The target is a Gcp-like domain-containing protein from Candidatus Magasanikbacteria.

Target sequence: MFLVIDSSAPDQVNLSLWLNTVWVHGYFLASAPLLVSIDKFLKQQQKTVADLKGVVVVVGRGRFTATRVATTVANTLAYVLNITVIAVTEIDWEKLPEQIRSAPTNQYASALYSGEAHIGRKK

Starting minibinder: MSRRLERAFDRFLREVERFRRRRGRKPEEGPEYVASLLRALVDEVFEEEEWDEGIARNLEDLIELLEEAYRRR

Modelled complex:
């Protein structure tokens, strides 16, 4: 089960959940705390954050502030749950499940996609 | 967002990345450290001339999530 966080729209957060073979989508007010919206969305599917095996965050499209909050939330969840985070600039709903499955397990989303070249190495 | 706050978020990301470079590190091994990084971010948010309550709420909710997760372990 994978969660997708898309905060690129100014007034809403789009959350999506990959449930083995299907996508489920939910829309939440951008003014609501993101973790509250995530918890509500997962509860609608009779799930909790403990059921997550990965998180995807959309970067490079929305406001810099919303992107940084979303990446911070995603990276903290990944730390707590010991799961992978993937940053994408575009969602390909057909390819995303395989993209997540093939991702390195030590990957985190970088807020630097919105502003600054990375200095570090992959490893 | 000011450039100071942008750098604070980028520092947080780098520190969490560095902290987890040991792959498979269990969350309970450093909950106080990650919480302290999040609290430092909250302090930076409140230093903004026009600080955003929504950002502060999101970060504080993360601190609670972290503390709850480790308390149950």
């Amino acid at each position: 089960m994978f969660l997708v966080i898309d905060s690129s729209a100014p007034d809403q957060v789009n959350l999506s959940l990959w449930l083995n073979t299907v996508w489920v989508h939910g829309y939440f007010l951008a003014s609501a705390p993101l973790l509250v919206s995530i918890d509500k969305f997962l509860k609608q599917q009779q799930k909790t954050v403990a059921d997550l095996k990965g998180v995807v965050v959309v970067v490079g499209r929305g406001r810099f502030t919303a992107t940084r909050v979303a990446t911070t939330v995603a990276n903290t969840l990944a730390y707590v749950l010991n799961i992978t985070v993937i940053a994408v600039t575009e969602i390909d709903w057909e390819k995303l499940p395989e993209q997540i499955r093939s991702a390195p397990t030590n990957q985190y989303a970088s807020a630097l996609y919105s502003g600054e070249a990375h200095i570090g190495r992959k490893k | 967002m000011s450039r100071r706050l942008e750098r604070a978020f980028d520092r947080f990301l780098r520190e969490v990345e560095r902290f987890r470079r040991r792959r498979g590190r269990k969350p309970e091994e450093g909950p106080e450290y990650v919480a302290s990084l999040l609290r430092a971010l909250v302090d930076e948010v409140f230093e903004e001339e026009e600080w955003d309550e929504g950002i502060a709420r999101n970060l504080e909710d993360l601190i609670e999530l972290l503390e709850e997760a480790y308390r149950r372990r």

All structures and binding outcomes here are computational estimates, and none has been measured.

Q: What does the swap D10->E do in the binder's first helix?

A: The variant is predicted to bind far worse than the starting design, which remains the reference, the design each step builds on. D10 forms a salt bridge with target R68, whereas E10 cannot be placed reliably. Since the charge is unchanged, side-chain length may matter here.

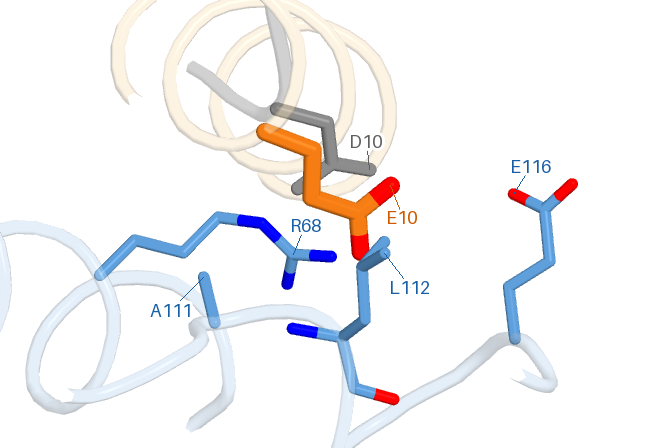
D10->E laid onto the earlier pose near target R68 and L112, with the old side chain gray, the new one orange and target residues blue. Dashes in these pictures mark polar contacts in a single prediction; the text follows the consensus of the predictions, so the two can differ.

Q: What happens with M1->L, F9->D, N58->G and A69->F together?

A: Predicted binding is greatly reduced. In the reference, M1 rests on target T65, F9 lies against target R68 and T72, N58 hydrogen-bonds to the backbone of target L34, and A69 grazes target V80. The variant's contacts are uncertain. Lost aromatic packing or a helix-loosening glycine could contribute, but no single swap can be blamed.

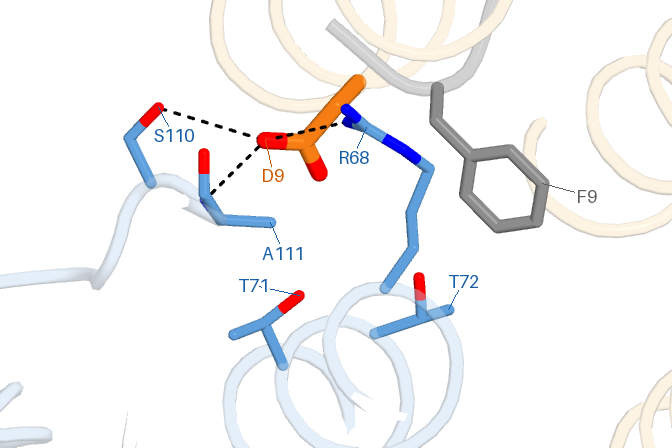
F9->D near target R68, T71 and T72.

Q: How does F9->I fare alone?

A: It is predicted to bind far worse, and no dependable complex emerges. Isoleucine is still hydrophobic, which suggests that target R68 and T72 favor the broad, flat ring of phenylalanine.

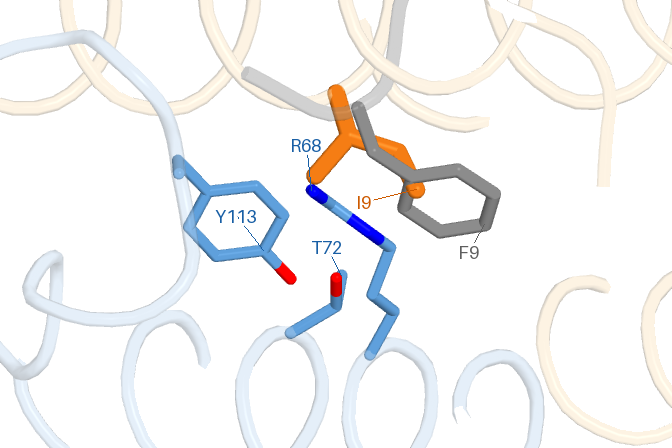
F9->I near target R68, T72 and Y113.

Q: What about R20->K, further along the first helix?

A: Predicted binding is reduced. R20 hydrogen-bonds to target N82, Y108 and the backbone of I83. Lysine's placement is uncertain; it keeps the charge, but its single amine probably cannot reproduce that network.

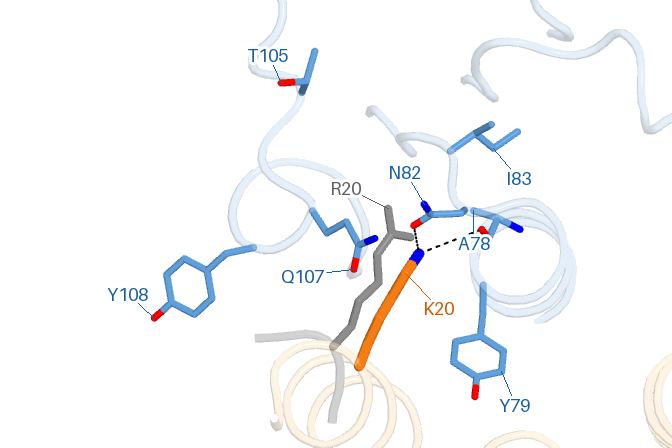
R20->K near target N82, I83 and Y108.

Q: What follows from L62->F in the binder's third helix?

A: This design is predicted to bind much worse. L62 nestles among target L35, T72, V73 and T76, while the variant finds no convincing fit. A rigid ring may be too bulky for that space.

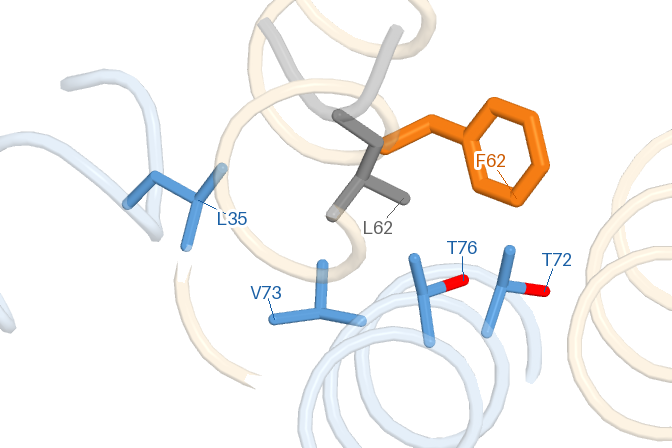
L62->F laid onto the earlier pose among target L35, T72, V73 and T76.

Q: How does L13->Y affect the binder?

A: Predicted binding drops sharply. L13, in the first helix, sits against target S110. The tyrosine's contacts cannot be trusted, though crowding by the larger side chain is a plausible cause.

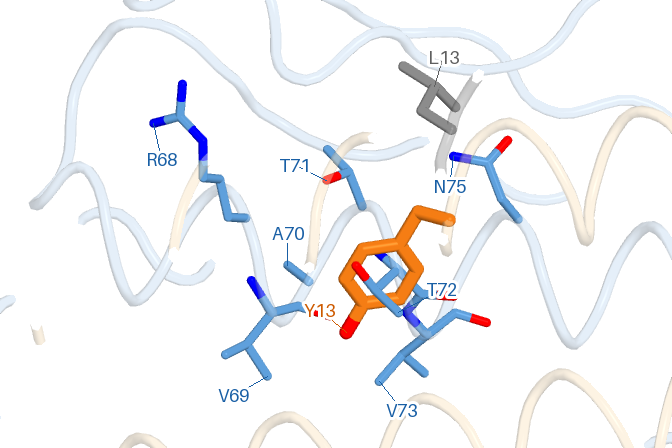
L13->Y laid onto the earlier pose near target T71, T72 and N75.

Q: What does F19->A do in the same helix?

A: It is predicted to bind better and becomes the reference. F19 leans on target Y79, which alanine only brushes, while binder L66 gains contact with target V80. Removing the ring may let the helices settle more comfortably.

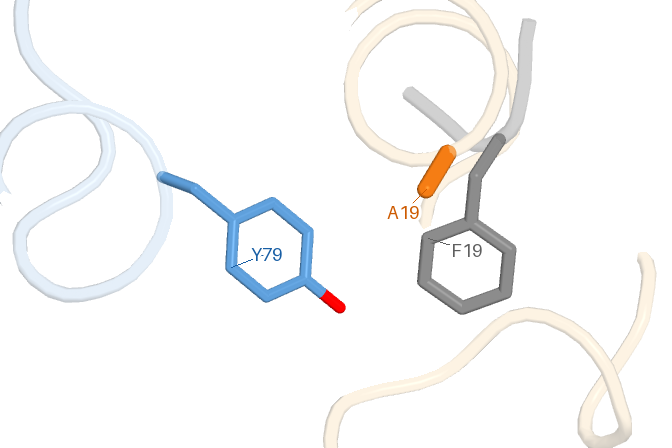
F19->A beside target Y79.

Q: What happens with L13->R?

A: Predicted binding is greatly reduced. In the current reference, L13 lies against target T71 and N75. Arginine has no reliable placement, and its long, charged side chain probably fits poorly so close to the target helix.

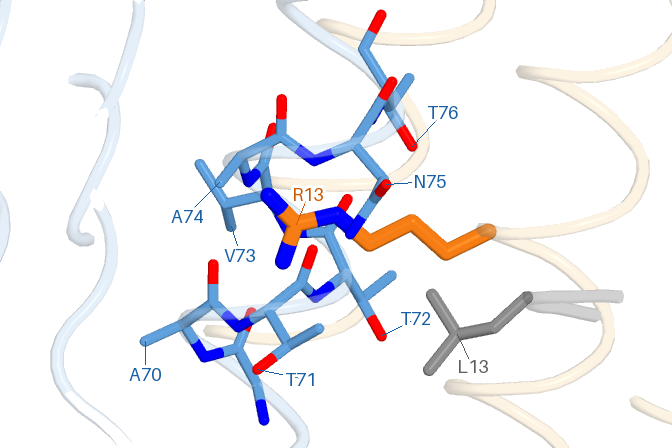
L13->R laid onto the earlier pose near target T71, T72 and N75.

Q: How do R3->I, E6->Q, L13->K and V34->M fare together?

A: The combination is predicted to bind far worse, leaving its arrangement on the target unclear. Beforehand, R3 has no consistent partner, E6 touches target R68, L13 meets target T71 and N75, and V34 meets target Y79. Neutralizing E6 or crowding in a lysine could hurt, but this step cannot separate the effects.

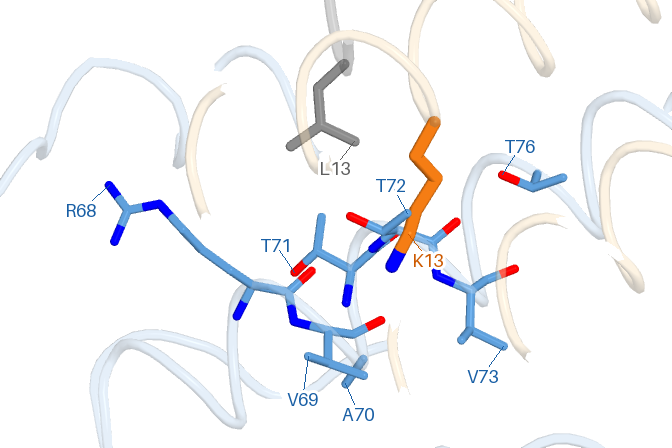
L13->K laid onto the earlier pose near target T71 and T72.

Q: What comes of F12->Y in the first helix?

A: Predicted binding is improved, and the swap is carried forward. The ring stays against target T72, and the added hydroxyl forms a hydrogen bond to target T76. The gain likely comes from pairing with that threonine while preserving the packing.

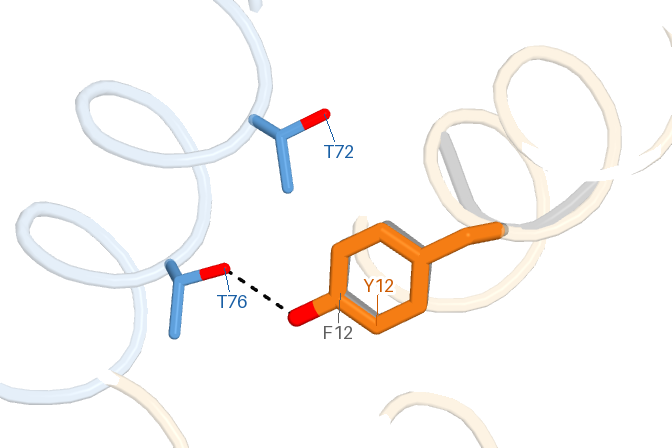
F12->Y beside target T72 and T76.

Q: What about R23->S with L65->F?

A: Predicted binding is about the same, so the reference stays. R23 hydrogen-bonds to target N82 and the backbone of Y79, whereas serine makes no lasting contact. F65 keeps leucine's contacts with target L35, L77 and V80 and also reaches V49. Binder Y70 gains target V80, while binder L66 loses target T76 and V80. The gains and losses may cancel.

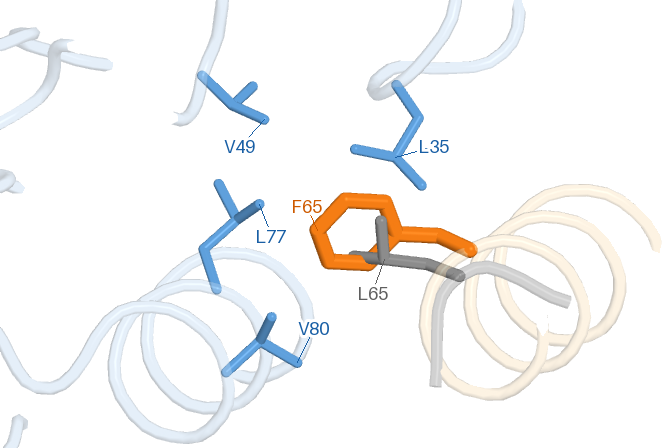
L65->F among target L35, V49, L77 and V80.

Q: What do R20->L and R23->W do as a pair?

A: The result is predicted to bind far worse. In the reference, both arginines lie on target Y79; R20 bonds to the backbone of target N106, and R23 to target N82 and the Y79 backbone. The new contacts are unresolved. Two largely hydrophobic replacements may suit this polar patch poorly, though neither is tested alone.

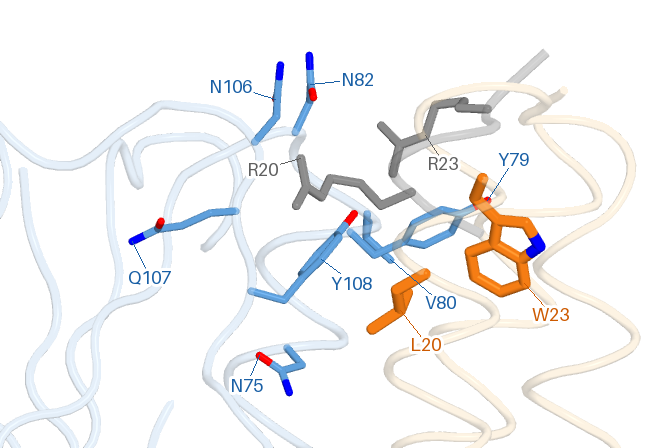
R20->L and R23->W near target Y79, N82, N106 and Y108.

Q: What happens when L13->N accompanies L65->F?

A: The pair is predicted to bind better, and both swaps enter the reference. N13 trades leucine's packing against target T71, T72, N75 and Y113 for hydrogen bonds to T72 and N75. F65 again reaches target V49, while binder D61 and L66 lose some packing. A compact amide plausibly suits these polar neighbors, but the step does not isolate its contribution.

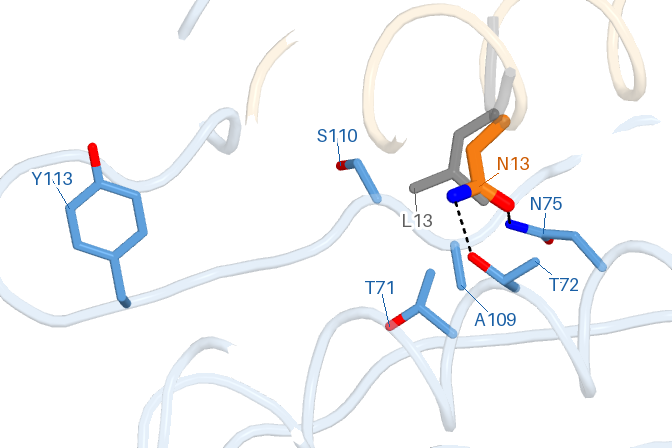
L13->N near target T71, T72, N75 and Y113.

Q: How does N13->K compare?

A: Predicted binding is much reduced, and the complex cannot be modelled with confidence. The swap removes the amide that bonds to target T72 and N75. Together with the tyrosine and arginine results, this suggests there is little room for long or bulky side chains.

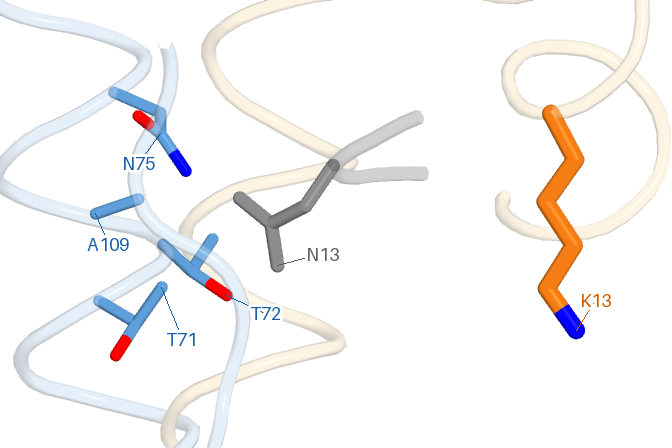
N13->K laid onto the earlier pose near target T72 and N75.

Q: What results from A19->L, R20->I, R21->Q and L66->I?

A: Predicted binding is essentially unchanged, and none is kept. L19 contacts target Y79, as alanine now does. I20 also keeps Y79 but loses arginine's bond to the backbone of target I83. Position 21 stays peripheral, and position 66 shifts from target Y79 to T76. Binder N13 and D61 gain packing, perhaps offsetting the contacts that binder V16 and R23 lose with target Y79.

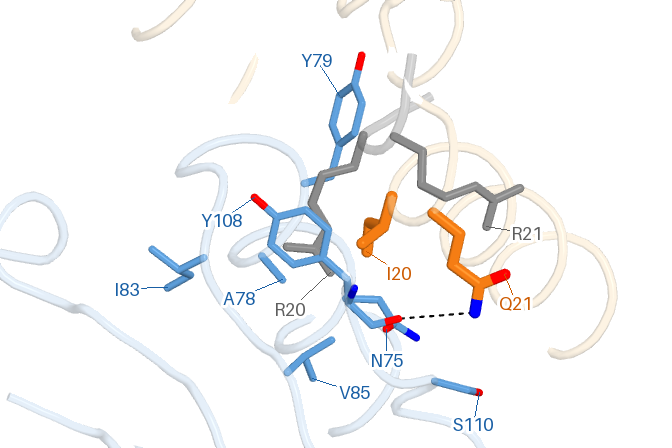
R20->I and R21->Q near target Y79, I83 and Y108.

Q: What does Y12->Q do?

A: This variant is predicted to bind worse. Glutamine only skims target T72 and lacks tyrosine's bond to target T76, and binder N13 also loses its bond to T72. Polarity alone seems insufficient; the ring probably supplies packing and holds the hydroxyl in place.

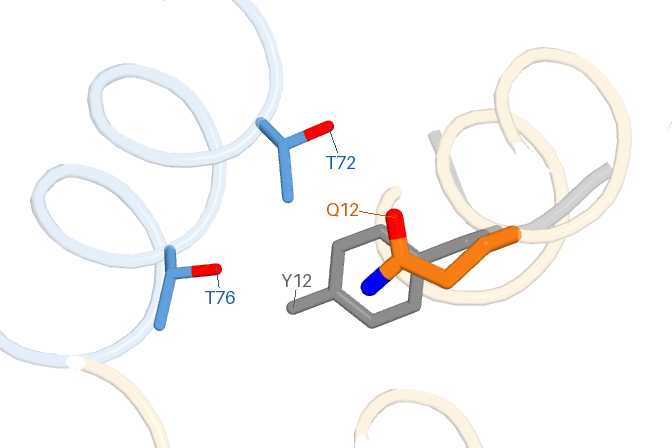
Y12->Q beside target T72 and T76.

Q: How do R20->H, P31->I, V34->L and I55->V fare together?

A: Predicted binding is improved, and all four are kept. H20 gives up arginine's bond to the backbone of target I83, but lies against target Y79, N106 and Y108 and hydrogen-bonds to Y108. In the binder's second helix, I31 grazes target Y79, as proline does, and also V80, while binder L34 retains valine's contact with Y79. V55 keeps target V69 but loses T65.

Elsewhere, binder V16, L66 and A69 gain target Y108, T76 and V80, respectively. Binder F65 loses target L35 and V49, and L66 loses target Y79. Histidine's polar ring may suit the flanking tyrosines, but credit belongs to the set.

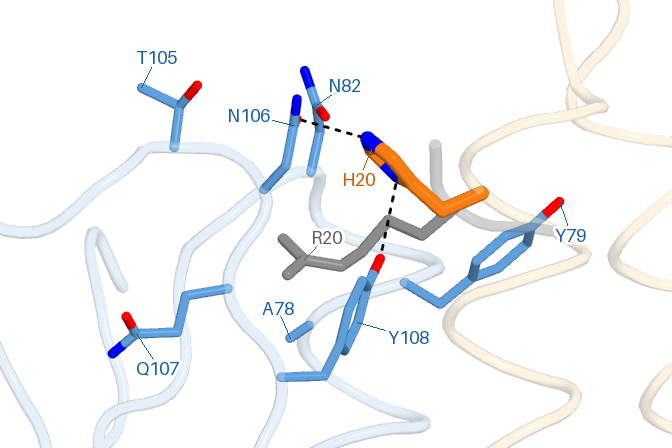
R20->H near target Y79, N106 and Y108.

Q: Which design is best overall?

A: The design from that last step is predicted to bind far better than the start, and its interface is modelled confidently. It carries F12->Y, L13->N, F19->A, R20->H, P31->I, V34->L, I55->V and L65->F.

Final sequence: MSRRLERAFDRYNREVERAHRRRGRKPEEGIEYLASLLRALVDEVFEEEEWDEGVARNLEDLIEFLEEAYRRR

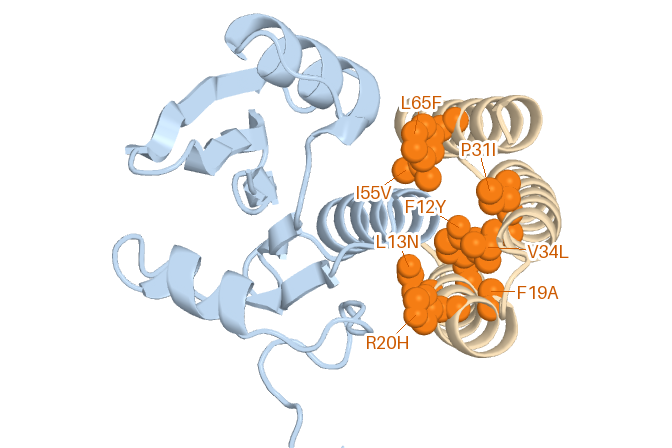
The final complex, with the target pale blue, the binder pale orange and side chains that differ from the start as orange spheres.

Q: What does this target want from a binder?

A: The predictions favor close packing along the target helix from R68 to V80, with hydrogen bonds to its polar side chains. On the binder's first helix, that means phenylalanine at 9, aspartate at 10 facing target R68, tyrosine at 12 reaching target T76, and a compact residue such as asparagine at 13. Near target Y79, they favor alanine over phenylalanine at binder position 19, and the best design has hydrogen-bonding side chains at 20 and 23. On the third helix, they favor leucine at 62 and accept leucine or phenylalanine at 65.

They disfavor long or bulky residues at binder position 13, losing the ring at 9 or 12, and adding one at 62. Even D10->E and R20->K, which preserve charge, reduce predicted binding, so shape and reach appear to matter alongside chemistry.